# Designing a minibinder for a flagellin N-terminal domain-containing protein

A phenylalanine just short of the chain's end marks this site, alongside helical stretches that mix greasy and polar side chains. The target is a flagellin N-terminal domain-containing protein from the Cyanobacteriota/Melainabacteria group, and the binder has 94 residues. All structures and outcomes here are computed, with no experimental check.

Target sequence: MGLAASQARFLQLTARKSDLEFRGQQLNQERTINAHNMEQLVEQMQAAAQVDDEGQLVNPNVYNVITAELELKHSIDRTLELELKNVDTQQQEVQTEVDAVSKVIDKNIDMTFKTFA

Starting binder: MKRLREQKRALKKVLKEKDEEIFIKQAIQLLINAIVVIYQAESKDSKPEYRELFRDLRDFYEEIEEEEDSEEKAEEFRRFFRYVIRELDEILSN

Co-folded model of the target and the binder:
Amino acid sequence: MGLAASQARFLQLTARKSDLEFRGQQLNQERTINAHNMEQLVEQMQAAAQVDDEGQLVNPNVYNVITAELELKHSIDRTLELELKNVDTQQQEVQTEVDAVSKVIDKNIDMTFKTFA
Amino acid sequence: MKRLREQKRALKKVLKEKDEEIFIKQAIQLLINAIVVIYQAESKDSKPEYRELFRDLRDFYEEIEEEEDSEEKAEEFRRFFRYVIRELDEILSN
């Protein structure tokens, strides 16, 4: 791989690295929003968990809807966690390739400086 | 640190080039070189000023490729290189 091709590849890889960092930030923000929503649902579930003198739920339909929504939010968080792990893996692969390409062009950096000495 | 000083010296020298066509060609070469040099410096010593400068260099590279007016392109390179020199001075001074 010649110098121009290595430089082009390096620039391409660092752009992809930035895209992956942004995607990871977006996924983290989604997890934070989802966690906040789950906290609100837990508060609603506690309010809807009132029982009468017989031990039966006063509002069973409301309670069941809230618990179903909590299960959905938990499933969403597991999906987001897997997506983050995939982003982390891709970031490691890109980092390894960036480092390898950087070493290929390393000696030509000093040659470039000699042109401007 | 040696490469940072050499990068700064090369940037100062290219800014003295008066021929627009020659300047732009050399500026592109030095910009790519700066991106690699700053990447390597950040890899050896993780400092926020290296990461921030790397981001600025990459952003400029992407933006300047869209500029087709050679006179405007040269002016933008000169303005940006003066900024990079200031950042390198700060880094080299601690």

Mutations are always in the binder, and each variant is built on and compared with the best design so far.

## 1. p.Ala10Val, p.Lys25Arg and p.Gln40Lys

In helix 1, Ala10 touches target Phe116. In helix 2, Lys25 has no lasting contact, and Gln40 hydrogen-bonds to target Ser102 and Asp106. Once these mutations are made, the predicted interaction is strengthened, and all three are kept.

Val10 reaches both target Phe113 and Phe116, Lys40 forms a salt bridge with Asp106, and Arg25 stays uninvolved. Binder Arg9 also gains hydrogen bonds to the backbone of both phenylalanines. Fuller packing and charge pairing probably help, though their shares are unknown.

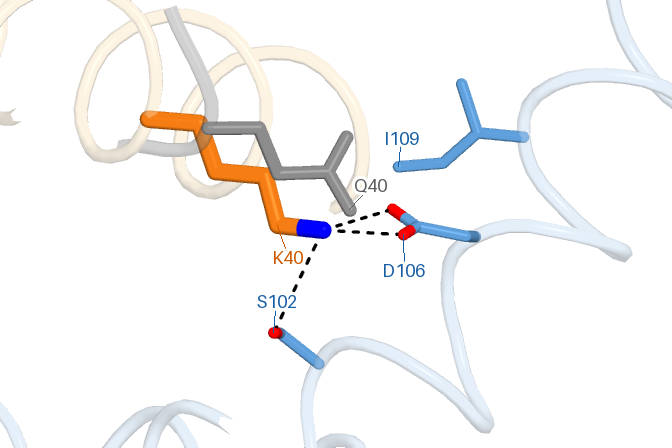
p.Gln40Lys near Ser102, Asp106 and Ile109, with the old side chain gray, the new one orange and target residues blue. Dashes in these pictures mark polar contacts in a single prediction; the text counts only contacts that most of the models share.

## 2. p.Arg9Leu and p.Lys40Val

Arg9 bonds to the target's Phe113 and Phe116 backbone, while Lys40 pairs with target Asp106. Following these mutations, the binder is predicted to bind far more weakly.

No reliable complex emerges. Neither hydrophobic side chain can hydrogen-bond or carry charge, so either loss could be responsible.

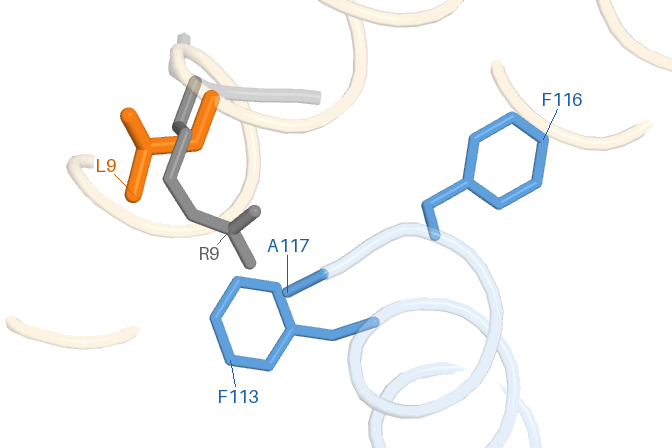
p.Arg9Leu beside target Phe113, Phe116 and Ala117.

## 3. p.Phe54Tyr and p.Arg58Gln

In helix 3, Phe54 rests on target Thr14, and Arg58 lies against target Leu11 and bonds to its backbone. According to the model, this pair decreases binding.

Both new residues hydrogen-bond to Thr14, but position 58 lets go of Leu11. Glutamine may be too short to replace arginine here.

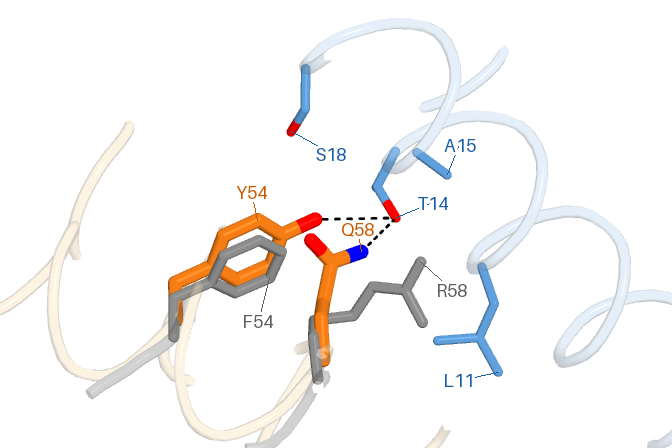
p.Arg58Gln and p.Phe54Tyr near target Leu11, Thr14 and Ala15.

## 4. p.Lys40Arg and p.Phe54Tyr

Lys40 contacts target Ser102 and Asp106, and Phe54 meets target Thr14. With both replaced, the predicted interaction is roughly preserved, and neither mutation is adopted.

Arg40 keeps the salt bridge, suggesting that either positive side chain serves. Tyr54 only grazes Thr14.

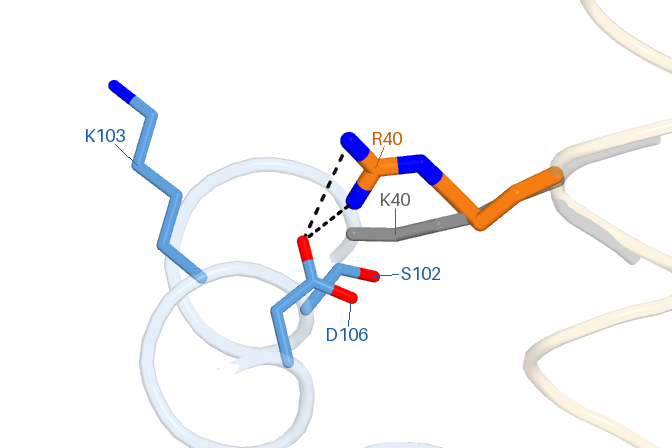
p.Lys40Arg near target Ser102, Lys103 and Asp106.

## 5. p.Glu6Phe and p.Gln7Val

Binder Glu6 and Gln7, in helix 1, both lean on target Phe113. Following these mutations, predicted binding is weaker.

Phe6 touches target Phe113 and Phe116, but Val7 loses contact. The hydrogen bonds from Arg9 to the target backbone also vanish, as does that from binder Lys13 to target Ala117. The added ring apparently cannot make up for them.

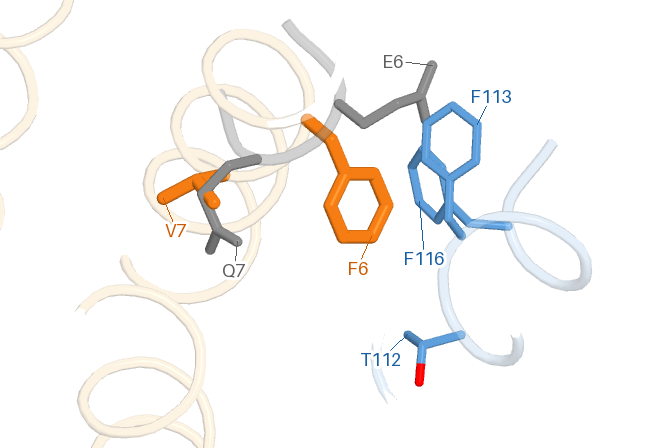
p.Glu6Phe and p.Gln7Val near target Thr112, Phe113 and Phe116.

## 6. p.Arg9Asn and p.Lys13Phe

Arg9 bonds to the backbone of target Phe113 and Phe116, and Lys13 to that of Phe116 and Ala117. According to the model, these substitutions sharply decrease binding.

The binder cannot be placed with confidence. Long, positive side chains plausibly suit the exposed carbonyls at the end of the target helix, and this variant removes both.

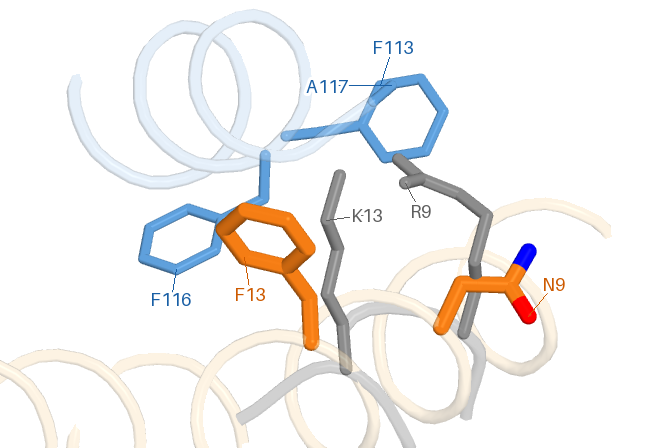
p.Lys13Phe and p.Arg9Asn beside target Phe113, Phe116 and Ala117.

## 7. p.Glu6Tyr and p.Arg58Phe

Glu6 touches target Phe113, and Arg58 holds target Leu11. Once both become aromatic, the predicted interaction is severely undermined.

There is no dependable structure to inspect. Phenylalanine cannot reproduce arginine's hydrogen bond to the backbone, but a ring at position 6 also features in variant 5, so either mutation is suspect.

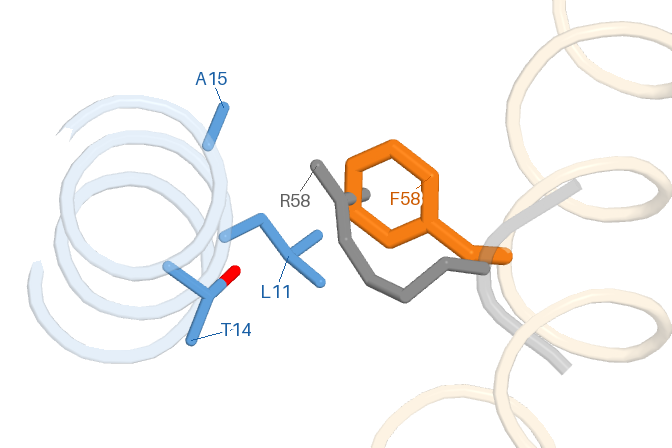
p.Arg58Phe near target Leu11, Thr14 and Ala15.

## 8. p.Tyr39Ser and p.Lys40Val

Tyr39, in helix 2, lies against target Phe10, Thr14 and Val98 and hydrogen-bonds to Lys17 and Gln95. Lys40 pairs with target Asp106. Following these mutations, the binder is expected to bind much more weakly.

The model settles on no trustworthy arrangement. Removing a large ring and its neighbouring charge probably strips helix 2 of much of its grip.

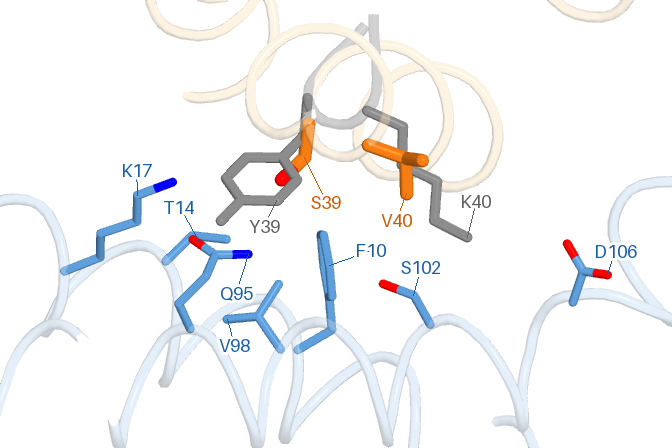
p.Tyr39Ser and p.Lys40Val near target Phe10, Lys17, Val98 and Asp106.

## 9. p.Arg9Tyr and p.Gln29Met

Arg9 bonds to the target's Phe113 and Phe116 backbone, while Gln29 in helix 2 brushes target Thr112. According to the model, the pair decreases binding.

Tyr9 covers target Phe113, Phe116 and Ala117, keeping only the Phe116 hydrogen bond, and Met29 settles on Thr112. However, binder Arg3 loses its salt bridge to target Asp106, and Glu6 approaches the similarly charged target Asp110. Poorer electrostatics may outweigh the new packing.

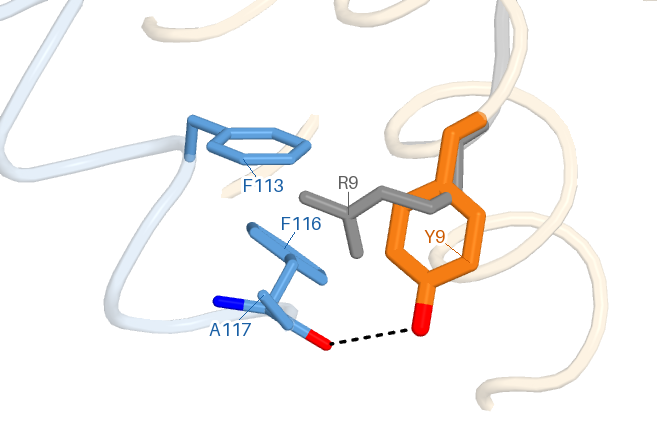
p.Arg9Tyr beside target Phe113, Phe116 and Ala117.

## 10. p.Arg3Lys, p.Asn33Phe and p.Ser43Glu

Arg3, in helix 1, pairs with target Asp106 and Asp110 and touches Phe113. In helix 2, Asn33 meets target Ile109 and hydrogen-bonds to Thr112, while Ser43 has no stable partner. Once these mutations are made, the predicted interaction is undermined.

Lys3 keeps the salt bridges but leaves Phe113. Phe33 trades its hydrogen bond for broader packing. Glu43 bonds to target Gln95 but sits near negative Asp99. Each has a possible cost, and none is tested alone.

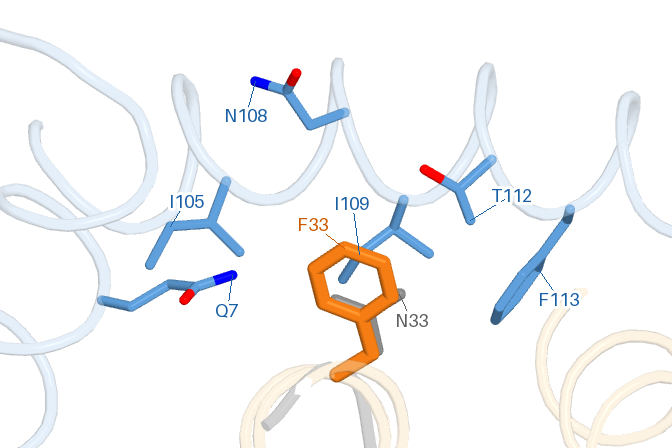
p.Asn33Phe among target Ile105, Asn108, Ile109 and Thr112.

## 11. p.Tyr39Phe and p.Glu42Leu

Tyr39 offers its ring to target Phe10, Thr14 and Val98 and hydrogen-bonds to Lys17 and Gln95. Nearby Glu42 makes no regular contact. Following these mutations, predicted binding is about as strong as before, and the best design so far stands.

Phe39 retains the packing without the hydrogen bonds, and Leu42 stays clear of the target. The ring seems to matter more than the hydroxyl.

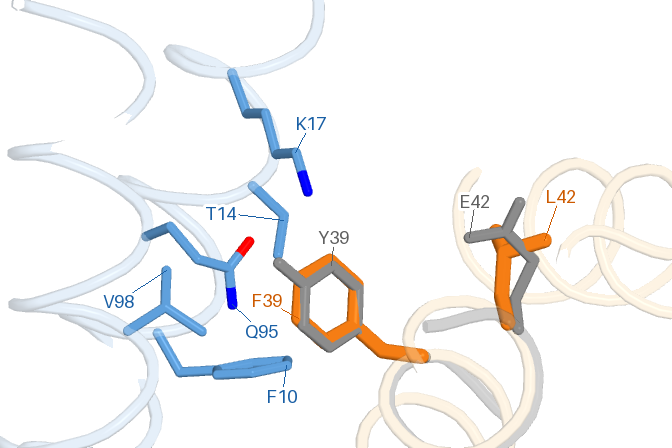
p.Tyr39Phe and p.Glu42Leu near target Phe10, Lys17, Gln95 and Val98.

## 12. p.Gln7Met and p.Arg9Ile

Binder Gln7 touches target Phe113, and Arg9 bonds to the backbone there and at Phe116. According to the model, these mutations decrease binding.

Met7 preserves its contact, but Ile9 disengages, and binder Leu30 leaves Phe116. Losing arginine is the likelier cause, since every variant replacing it fares worse, though always alongside another mutation.

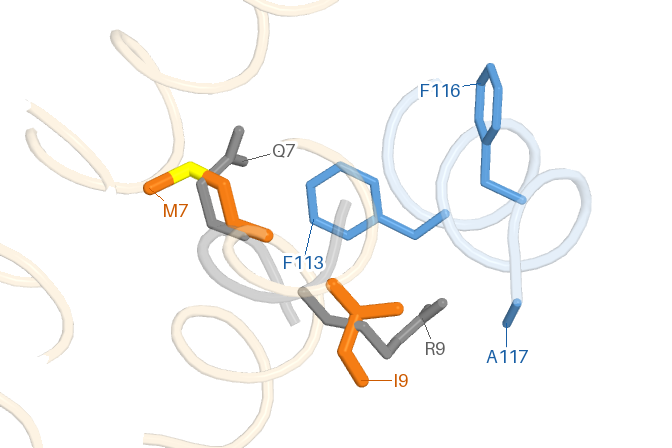
p.Arg9Ile and p.Gln7Met beside target Phe113, Phe116 and Ala117.

## 13. p.Lys2His and p.Ile32Phe

Lys2 has no persistent contact, and Ile32 in helix 2 touches target Gln7. Once both are changed, the predicted interaction is strengthened, making this the best design so far.

Phe32 spans target Gln7, Phe10, Leu11 and Ile105, while His2 remains off the interface. The ring probably helps by filling a hydrophobic patch shared between target helices, even though binder Gln7 and Phe54 lose some packing.

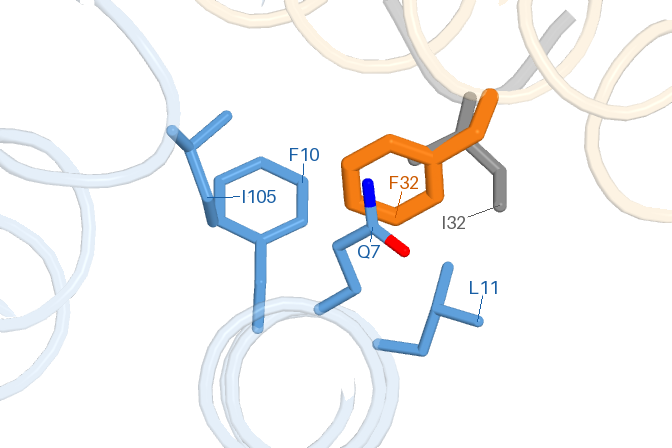
p.Ile32Phe among target Gln7, Phe10, Leu11 and Ile105.

## 14. p.Lys13Asn, p.Phe32Trp and p.Ile35Leu

Lys13 bonds to the backbone of target Phe116 and Ala117, Phe32 fills its patch, and Ile35 rests on target Leu11. Following these mutations, the binder is predicted to bind far more weakly.

Asn13 bonds only to Phe116, Trp32 misses target Phe10 and Ile105, and Leu35 leaves Leu11. Binder Arg58 also loses its hydrogen bonds. Tryptophan may be too bulky, but the disruption is too widespread to pin on it.

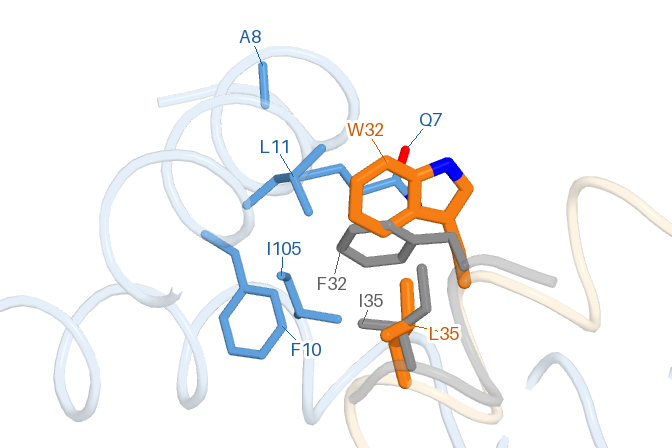
p.Phe32Trp and p.Ile35Leu near target Gln7, Phe10, Leu11 and Ile105.

## 15. p.Ser43Glu and p.Phe54Tyr

Ser43 is unengaged, and Phe54 now only skims target Thr14. According to the model, this pair increases binding, and both mutations carry forward.

Glu43 bonds to target Gln95 and, despite nearby Asp99, forms a salt bridge with Lys17 that variant 10 lacks. Tyr54 hydrogen-bonds to Thr14. Both mutations also occur in variants that bring no gain, so their value probably depends on the surrounding residues.

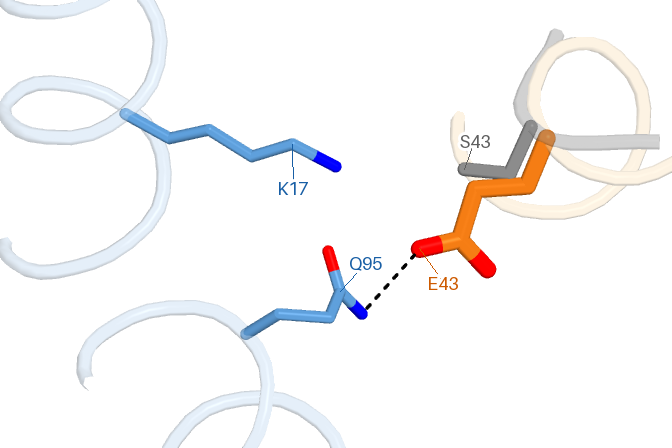
p.Ser43Glu beside target Lys17 and Gln95.

## 16. p.Arg3Glu and p.Phe32Leu

Arg3 pairs with target Asp106 and Asp110, while Phe32 touches target Gln7, Phe10, Leu11 and Ile105. Once both are replaced, the predicted interaction is greatly undermined.

Glu3 keeps only its Phe113 contact, Leu32 reaches just target Ala4 and Leu11, and Glu43 loses its bonds. Reversing the charge beside the aspartates and shrinking the hydrophobic side chain are both likely costs.

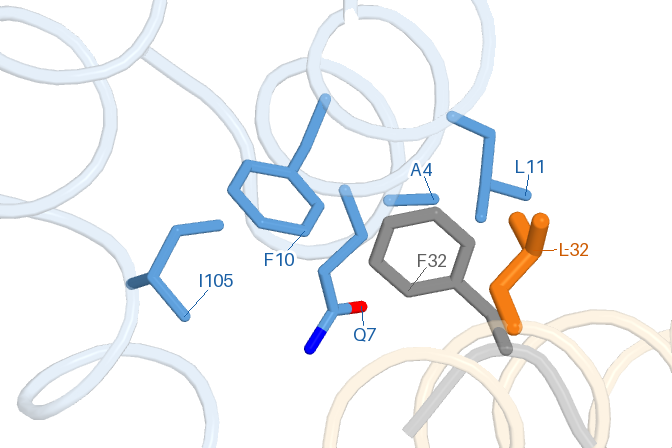
p.Phe32Leu near target Ala4, Phe10, Leu11 and Ile105.

## What this target wants

Variant 15 is the best overall, with a confidently modelled interface and far better predicted binding than the start. It carries p.Lys2His, p.Ala10Val, p.Lys25Arg, p.Ile32Phe, p.Gln40Lys, p.Ser43Glu and p.Phe54Tyr.

Final binder: MHRLREQKRVLKKVLKEKDEEIFIRQAIQLLFNAIVVIYKAEEKDSKPEYRELYRDLRDFYEEIEEEEDSEEKAEEFRRFFRYVIRELDEILSN

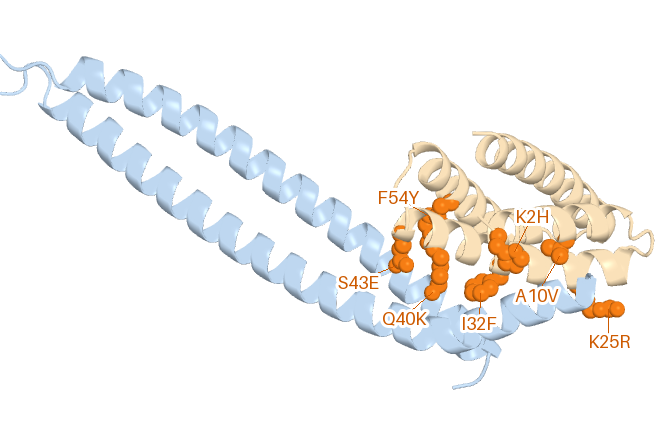
The final complex, with the target pale blue, the binder pale orange and side chains that differ from the start as orange spheres.

The predictions favor positive side chains at binder positions 3 and 40, facing the target's Asp106 and Asp110 patch. They also favor Arg9 and Lys13 for the target's terminal backbone, and Arg58 for the backbone at Leu11.

For packing, they favor Val10 against target Phe113 and Phe116, Phe32 against Phe10, Leu11 and Ile105, and an aromatic ring at position 39. Glu43 and Tyr54 add polar contacts at the edge when their surroundings allow.

They argue against swapping those positive residues for neutral or acidic ones, putting rings at position 6, resizing Phe32 or shrinking Tyr39, although each warning rests on mutations tested in combination.